A Minibinder and Its Variants Against a Haloacid Dehalogenase-like Hydrolase

The target was a haloacid dehalogenase-like hydrolase from Sphingobacteriaceae, possibly one domain of the protein, with this sequence: MKSYKEYPSDKNVFLFELDDILYPKKDYILQVYYLFSNFIEFTETTPDSKSLLSFMQKQYEEYGEDGMFDKIKEQFGLAEQYREKFGRIHVQAHLPLKLLLFPETTQLLQDLQDAGKNVAILTKGNPLEQLNKLKHIDWQGLDKGMKVYFIDELNFRNIEPISYIADEFRIQPEEIAIIE

The starting design was a helical minibinder of 66 residues: PKEALKKVKSAKKELSPEEVRKILRIVKKEGPEIAFEVIYYLLALHRPLEAKLELYDIIEEVVYNE

Backbone model:
Amino acid sequence: MKSYKEYPSDKNVFLFELDDILYPKKDYILQVYYLFSNFIEFTETTPDSKSLLSFMQKQYEEYGEDGMFDKIKEQFGLAEQYREKFGRIHVQAHLPLKLLLFPETTQLLQDLQDAGKNVAILTKGNPLEQLNKLKHIDWQGLDKGMKVYFIDELNFRNIEPISYIADEFRIQPEEIAIIE
Amino acid sequence: PKEALKKVKSAKKELSPEEVRKILRIVKKEGPEIAFEVIYYLLALHRPLEAKLELYDIIEEVVYNE
């Protein structure tokens, strides 16, 4: 991530992606897996939450999140009916721990606020899941005046994001710095 | 039901929490496709983070909670 000094002075709006830009995505995903594992142990007794969580964590670290429920079914024989709960918990998880900003991101956000620059988020993914992440971030007061844009919502409406955001801030697209 | 979608698509400013709840209760009965579309237009209408988080809480209350 660039420091504030490395941006041209004519950048007036700074658009941040969310996952792995503001905070480590792993910190959200592993808490979701923790909550799911506890739910399964409470409901079914087996697999135990420790074994299920350890499996999901290892798979996530090596291969990412794609196909995780199918891997759980293959490894533990978990019933197909839990696929819906697994999906829903990604959107609705009440996280036990707040999500912490990367230190360099915290410094950049502070420098942008001190310089009177505008900060906004432009993020991909399910908008409701992304909002749950934003809800759980410890912003340290750095979220003042922040606007949020969802790539999936803009795509649904056939809107090109950069021009749309530039129009809303009443600037030229060239004045936008993208941080992704 | 289709009037709720038209209302959100034509709105020029944020809707009150009461208006949002009313709209979401109506579309919840219509099925996921209508609810999904209404939610996307509501998200577009409420751009500040604080307003979106309020909207998220209402959606969870009305659409996904029992």
């Amino acid at each position: 991530m660039k420091s504030y000094k490395e941006y041209p002075s004519d950048k007036n709006v700074f658009l941040f992606e969310l996952d792995d830009i503001l905070y480590p995505k792993k910190d959200y995903i592993l808490q979701v897996y923790y909550l799911f594992s506890n739910f399964i142990e409470f409901t079914e007794t087996t697999p135990d939450s420790k074994s299920l969580l350890s499996f999901m964590q290892k798979q996530y670290e090596e291969y990412g999140e794609d196909g995780m429920f199918d891997k759980i079914k293959e490894q533990f024989g978990l019933a197909e009916q839990y696929r819906e709960k697994f999906g829903r918990i990604h959107v609705q998880a009440h996280l036990p721990l707040k999500l912490l900003l990367f230190p360099e991101t915290t410094q950049l956000l502070q420098d942008l606020q001190d310089a009177g620059k505008n900060v906004a988020i432009l993020t991909k993914g399910n908008p409701l899941e992304q909002l749950n992440k934003l809800k759980h971030i410890d912003w340290q007061g750095l979220d003042k005046g922040m606007k949020v844009y969802f790539i999936d919502e803009l795509n649904f409406r056939n809107i090109e994001p950069i021009s749309y955001i530039a129009d809303e801030f009443r600037i030229q697209p060239e004045e936008i710095a993208i941080i992704e | 039901p289709k009037e709720a979608l038209k209302k959100v698509k034509s709105a020029k400013k944020e809707l009150s929490p009461e208006e949002v709840r009313k709209i979401l209760r109506i579309v919840k009965k219509e099925g996921p496709e209508i609810a999904f579309e209404v939610i996307y237009y509501l998200l577009a209408l409420h751009r500040p983070l604080e307003a979106k988080l309020e909207l998220y809480d209402i959606i969870e209350e009305v659409v996904y909670n029992e």

All structures, and all gains, losses or ties in binding, were computed rather than measured.

The starting design met the target with its third and fourth helices and the loop between them. On helix 3, E37, Y40, Y41, L43 and A44 covered a patch formed by target P127, F150, E153, F156 and R157. Binder R47, in the loop, and L49, early in helix 4, made backbone hydrogen bonds with target V148 and M146, respectively. Along helix 4, L49, K52, L53, Y56 and I59 lay against a largely hydrophobic surface that included target L128, L131, L134 and W139, while binder D57 paired with target K135. Each step below tested one mutation on the running best, initially this design.

Step 1. The mutation D57H replaced the helix 4 aspartate that formed a salt bridge with target K135. It was computed to be neutral, and the running best stayed as it was. The histidine found no lasting partner, and binder I59 and Y64 left target L128, with Y64 reaching target V91. Binder E60, about one helical turn from the mutation, took over the bridge to K135, which may explain why the aspartate was dispensable.

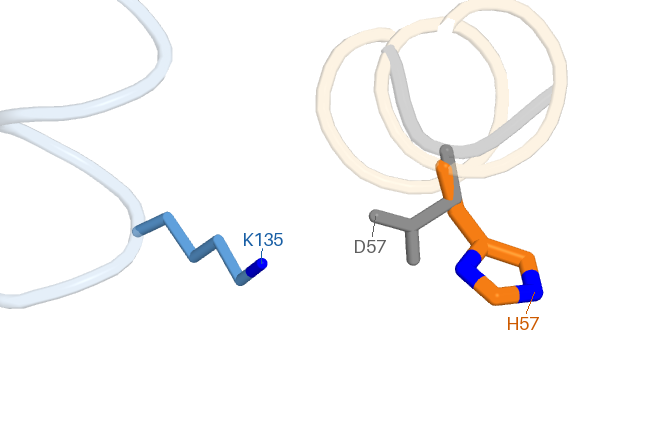
Binder mutation D57H beside target K135, with the old side chain in gray, the new one in orange and the target in blue. In every panel, a dashed line is a polar contact in that particular model; a bond that most other predictions lack is treated as absent in the text.

Step 2. Binder E37, on helix 3, rested against target F156, and E37Y gave it an aromatic ring. The change was computed to make little difference and was not kept. Tyrosine touched the same phenylalanine and nothing else, so the ring apparently offered no advantage over glutamate.

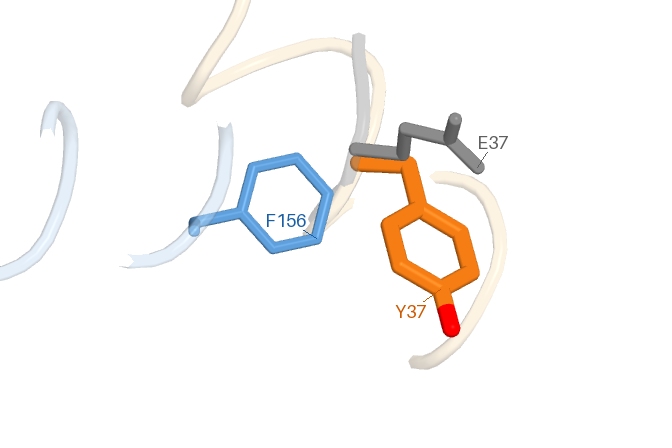
Binder mutation E37Y with target F156.

Step 3. E37W exchanged the same glutamate, against target F156, for the largest aromatic side chain. The computed effect was neutral, leaving the running best unchanged. Tryptophan also reached only F156, while contacts on helix 4 shifted as in step 1. Position 37 seemed to lie at the rim of the interface, where extra surface had little to cover.

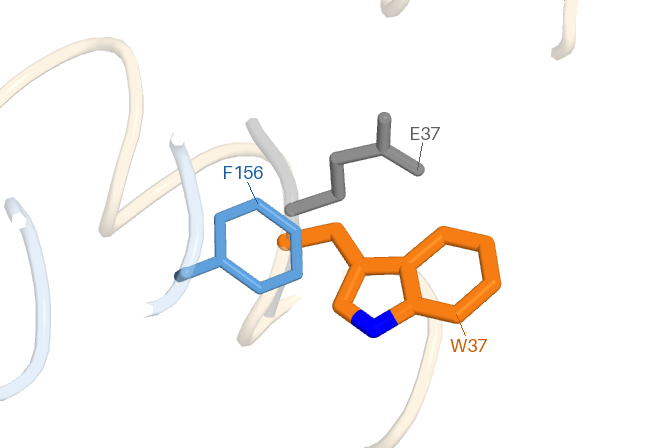
Binder mutation E37W with target F156.

Step 4. On helix 4, K52 lay against target L131, V148 and F150 and donated a hydrogen bond to the V148 backbone. Its mutation K52W was computed to be unfavorable and was set aside. Tryptophan retained only L131. Elsewhere, binder A44 lost target R157 and binder Y56 lost target L131, although binder Y64 gained target V91. The rigid indole probably did not fit the space that a flexible lysine could occupy.

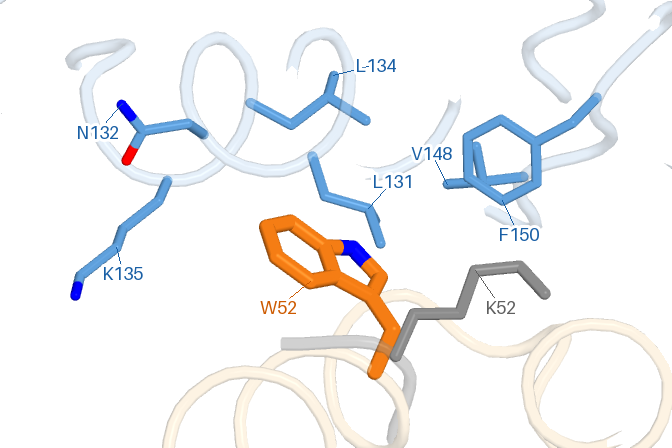
Binder mutation K52W among target L131, N132, L134, K135, V148 and F150.

Step 5. A44R put a long, positive side chain in place of the helix 3 alanine that touched target R157. It was computed to be neutral, and alanine stayed. The arginine still lay against R157, bringing two like charges close. Binder R47 traded its salt bridge with target E153 for one with E168 and lost its contacts with target V148 and Y149. Gains and losses may have roughly cancelled.

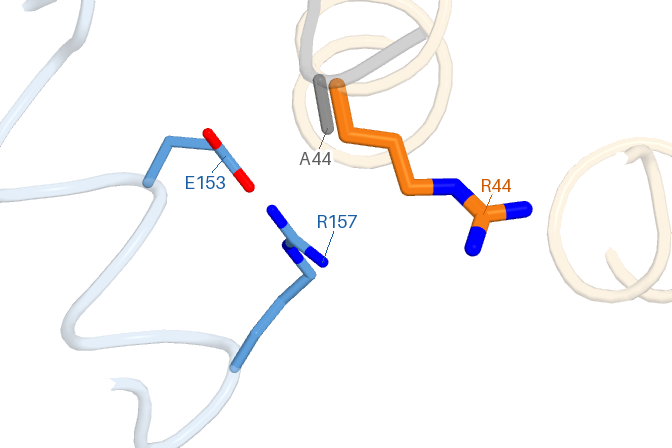
Binder mutation A44R with target E153 and R157.

Step 6. K52R preserved the positive charge of the lysine lying against target L131, V148 and F150. The mutation was computed to be unfavorable and was dropped. The variant could not be placed reliably on the target, so no new contacts could be assigned. Charge alone was evidently insufficient, and the broader guanidinium group may have needed more room than was available.

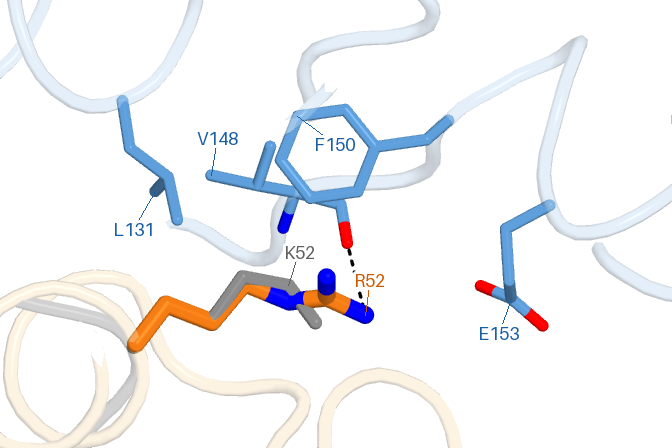
Binder mutation K52R with target L131, V148, F150 and E153.

Step 7. K52Y offered a phenol ring to the lysine's partners, target L131, V148 and F150. Its effect was computed to be unfavorable, and the starting design remained the running best. Tyrosine kept all three contacts and the hydrogen bond to the V148 backbone. The shifts farther along helix 4 matched those of neutral steps 1 and 3, so the contacts did not explain the loss. Crowding was a plausible cause, as with tryptophan and arginine.

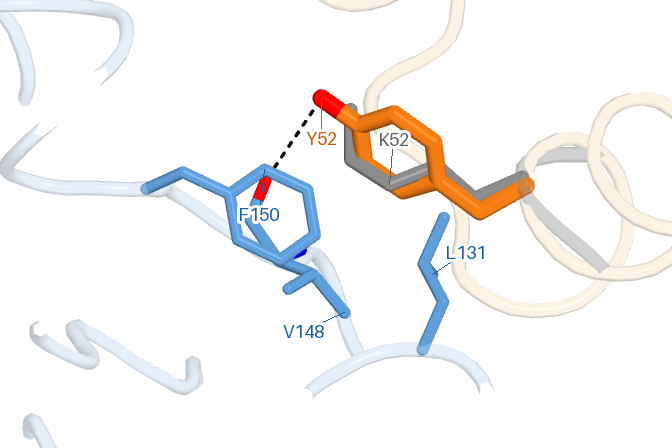
Binder mutation K52Y with target L131, V148 and F150.

Step 8. V27A shortened a valine on helix 2 that had no persistent contact with the target. It was computed to be strongly favorable and became the running best. Alanine did not touch the target either. Binder L53 gained target L131, however, and R47 rearranged as in step 5. These changes hardly accounted for so large an effect. Alanine suits a helix better than the β-branched valine does, so it may have steadied the fold or let the binder's helices settle differently.

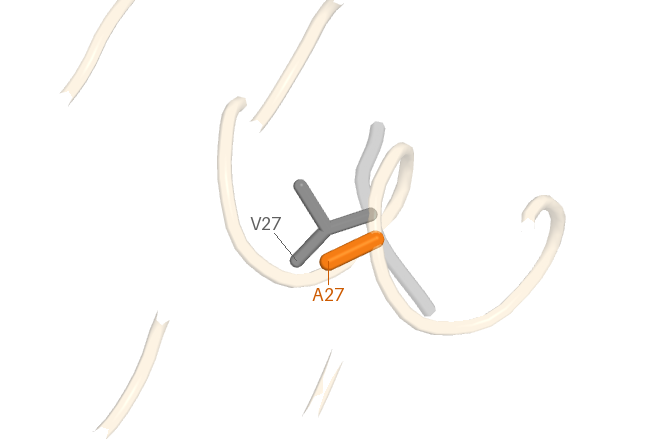
Binder mutation V27A, with no target residue near enough to be drawn.

Step 9. In the running best, now carrying V27A, loop residue R47 formed a salt bridge with target E168. R47Y was computed to be neutral and was not adopted. Tyrosine lay against E168 and hydrogen-bonded to both it and target Y164. Uncharged polar contacts could apparently stand in for the ion pair.

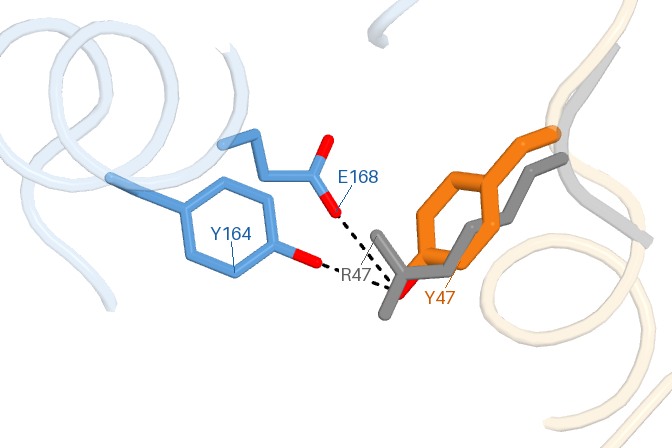
Binder mutation R47Y with target Y164 and E168.

Step 10. Y41Q replaced the helix 3 tyrosine that lay across target F156 and R157. The exchange was computed to be unfavorable, so tyrosine was retained. Glutamine only grazed R157, while binder L49 gained target M146 and binder L53 lost target L131. A broad ring can cover both a phenylalanine and the flat face of an arginine, and the smaller amide probably could not supply that surface.

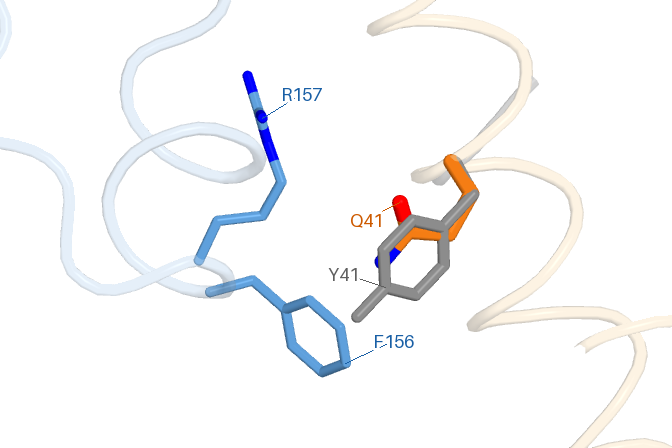
Binder mutation Y41Q with target F156 and R157.

Step 11. P48I altered the loop proline just before helix 4, which only brushed target M146. This mutation was computed to be strongly unfavorable and was discarded. No dependable bound arrangement emerged. Because proline restricts the backbone, its likely role was to shape the loop and position its neighbors R47 and L49, which would matter more than its own slight contact.

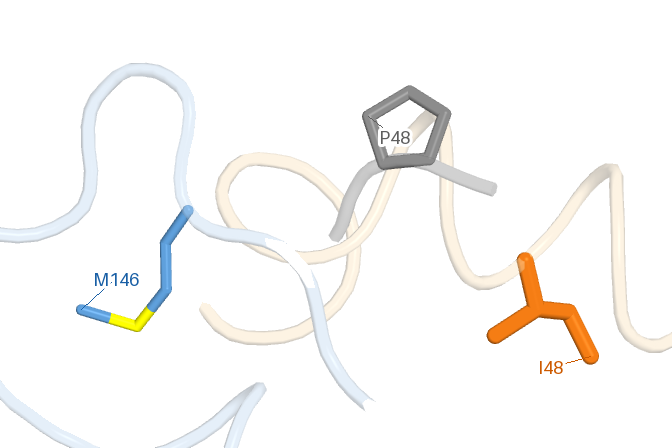
Binder mutation P48I, laid onto the earlier design's pose, with target M146.

Step 12. Binder L49 sat against target L134 and V148 and shared a backbone hydrogen bond with target M146. L49F was computed to leave binding about the same, and leucine stayed. Phenylalanine touched all three residues but lacked the hydrogen bond, while binder K52 lost V148 and binder L53 lost target L131. The larger hydrophobe seemed to give up about as much as it added.

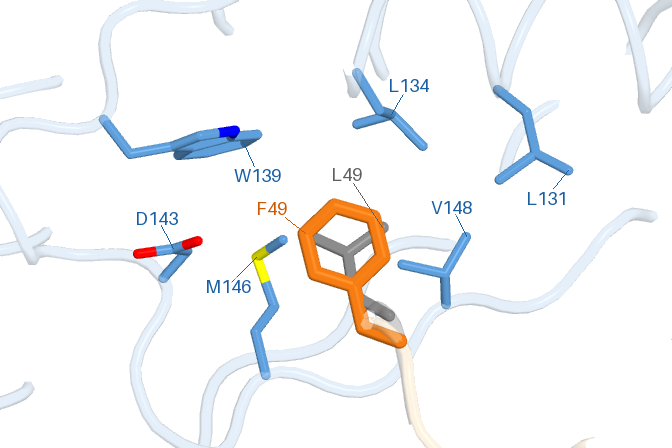
Binder mutation L49F among target L131, L134, W139, D143, M146 and V148.

Step 13. A44Q introduced an amide side chain where alanine touched target R157. The result was computed to be strongly unfavorable, and the running best was unchanged. Yet glutamine kept that contact and added a hydrogen bond to R157. Binder R47 regained its backbone bond to target V148 and touched target Y164, but came close to the like charge of R157, and binder L53 lost target L131. These contacts did not explain so large a drop. Neither did size alone, since arginine had been tolerated here, albeit before V27A.

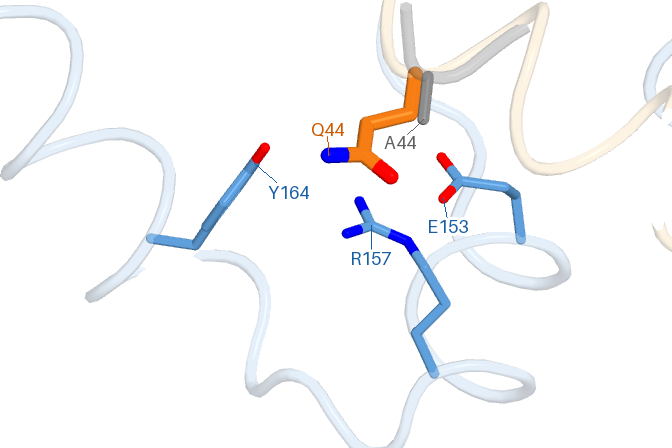
Binder mutation A44Q with target E153, R157 and Y164.

Step 14. L43I moved the branch point of the helix 3 leucine that met target P127 and F150. Computed to be favorable, it made V27A/L43I the running best. Isoleucine kept F150 and lost P127, so no added contact explained the gain. Its shape may simply have fitted better between the phenylalanine and the body of the binder.

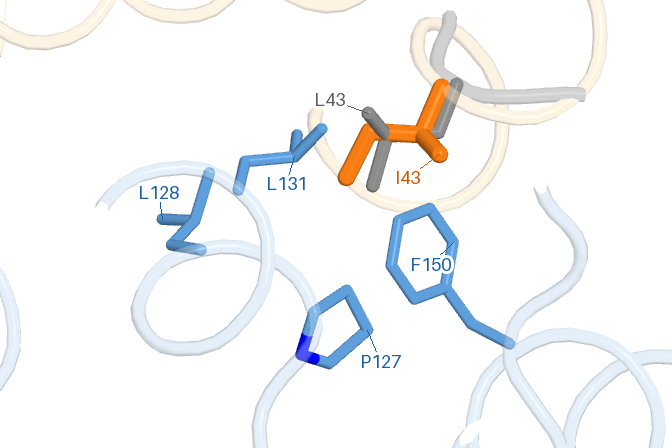
Binder mutation L43I with target P127, L128, L131 and F150.

Step 15. K52A cut the lysine back to a methyl group. In the running best, K52 still touched target L131, V148 and F150 but no longer hydrogen-bonded to V148. The mutation was computed to be favorable and was carried forward. Alanine made only light contact with L131 and V148. Binder I43 reached target P127, and binder R47 left target E168 to regain K147 and the V148 backbone bond, while binder Y41 and L49 lost target F156 and V148, respectively. Removing bulk and charge from a tight, hydrophobic spot probably let the neighbors seat better. This fitted the results for all three larger residues, although those were tested on the starting design.

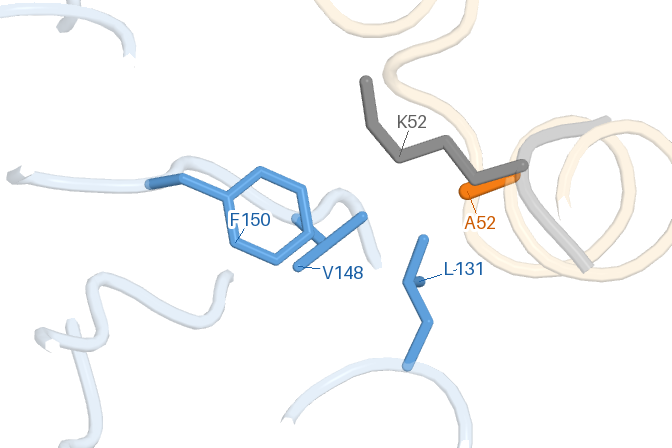
Binder mutation K52A with target L131, V148 and F150.

The best design overall was V27A/L43I/K52A, computed to be far more favorable than the start and to have a confidently modelled interface: PKEALKKVKSAKKELSPEEVRKILRIAKKEGPEIAFEVIYYLIALHRPLEAALELYDIIEEVVYNE

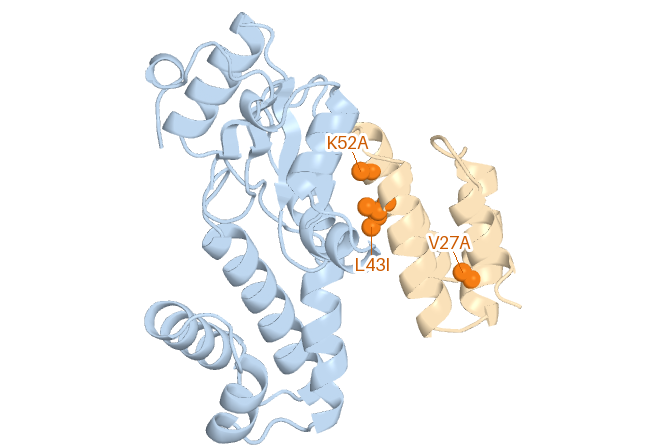
The whole final complex, with the target in pale blue, the binder in pale orange and the side chains that differ from the start as orange spheres.

The predictions favored a binder that covered two neighboring patches with aromatic and aliphatic side chains. On helix 3, F36, Y40, Y41 and I43 covered target P127, F150, E153, F156 and R157, with tyrosine preferred to glutamine at 41 and isoleucine to leucine at 43. On helix 4, L49, L53, Y56 and I59 covered target L128, L131, L134 and W139, and Y56 also hydrogen-bonded to target V91 and N132. Of these helix 4 positions only 49 was varied, and it accepted either leucine or phenylalanine. Between the helices, the loop's backbone paired with target V148. The charged side chains at binder positions 37, 47 and 57 could be exchanged with little predicted effect.

The predictions also favored keeping the loop proline at binder position 48 and using alanine at 27 and 52, with alanine the safe choice at 44. They argued against bulky residues at 52, isoleucine at 48, and glutamine at 41 or 44, even where the substitution added a hydrogen bond.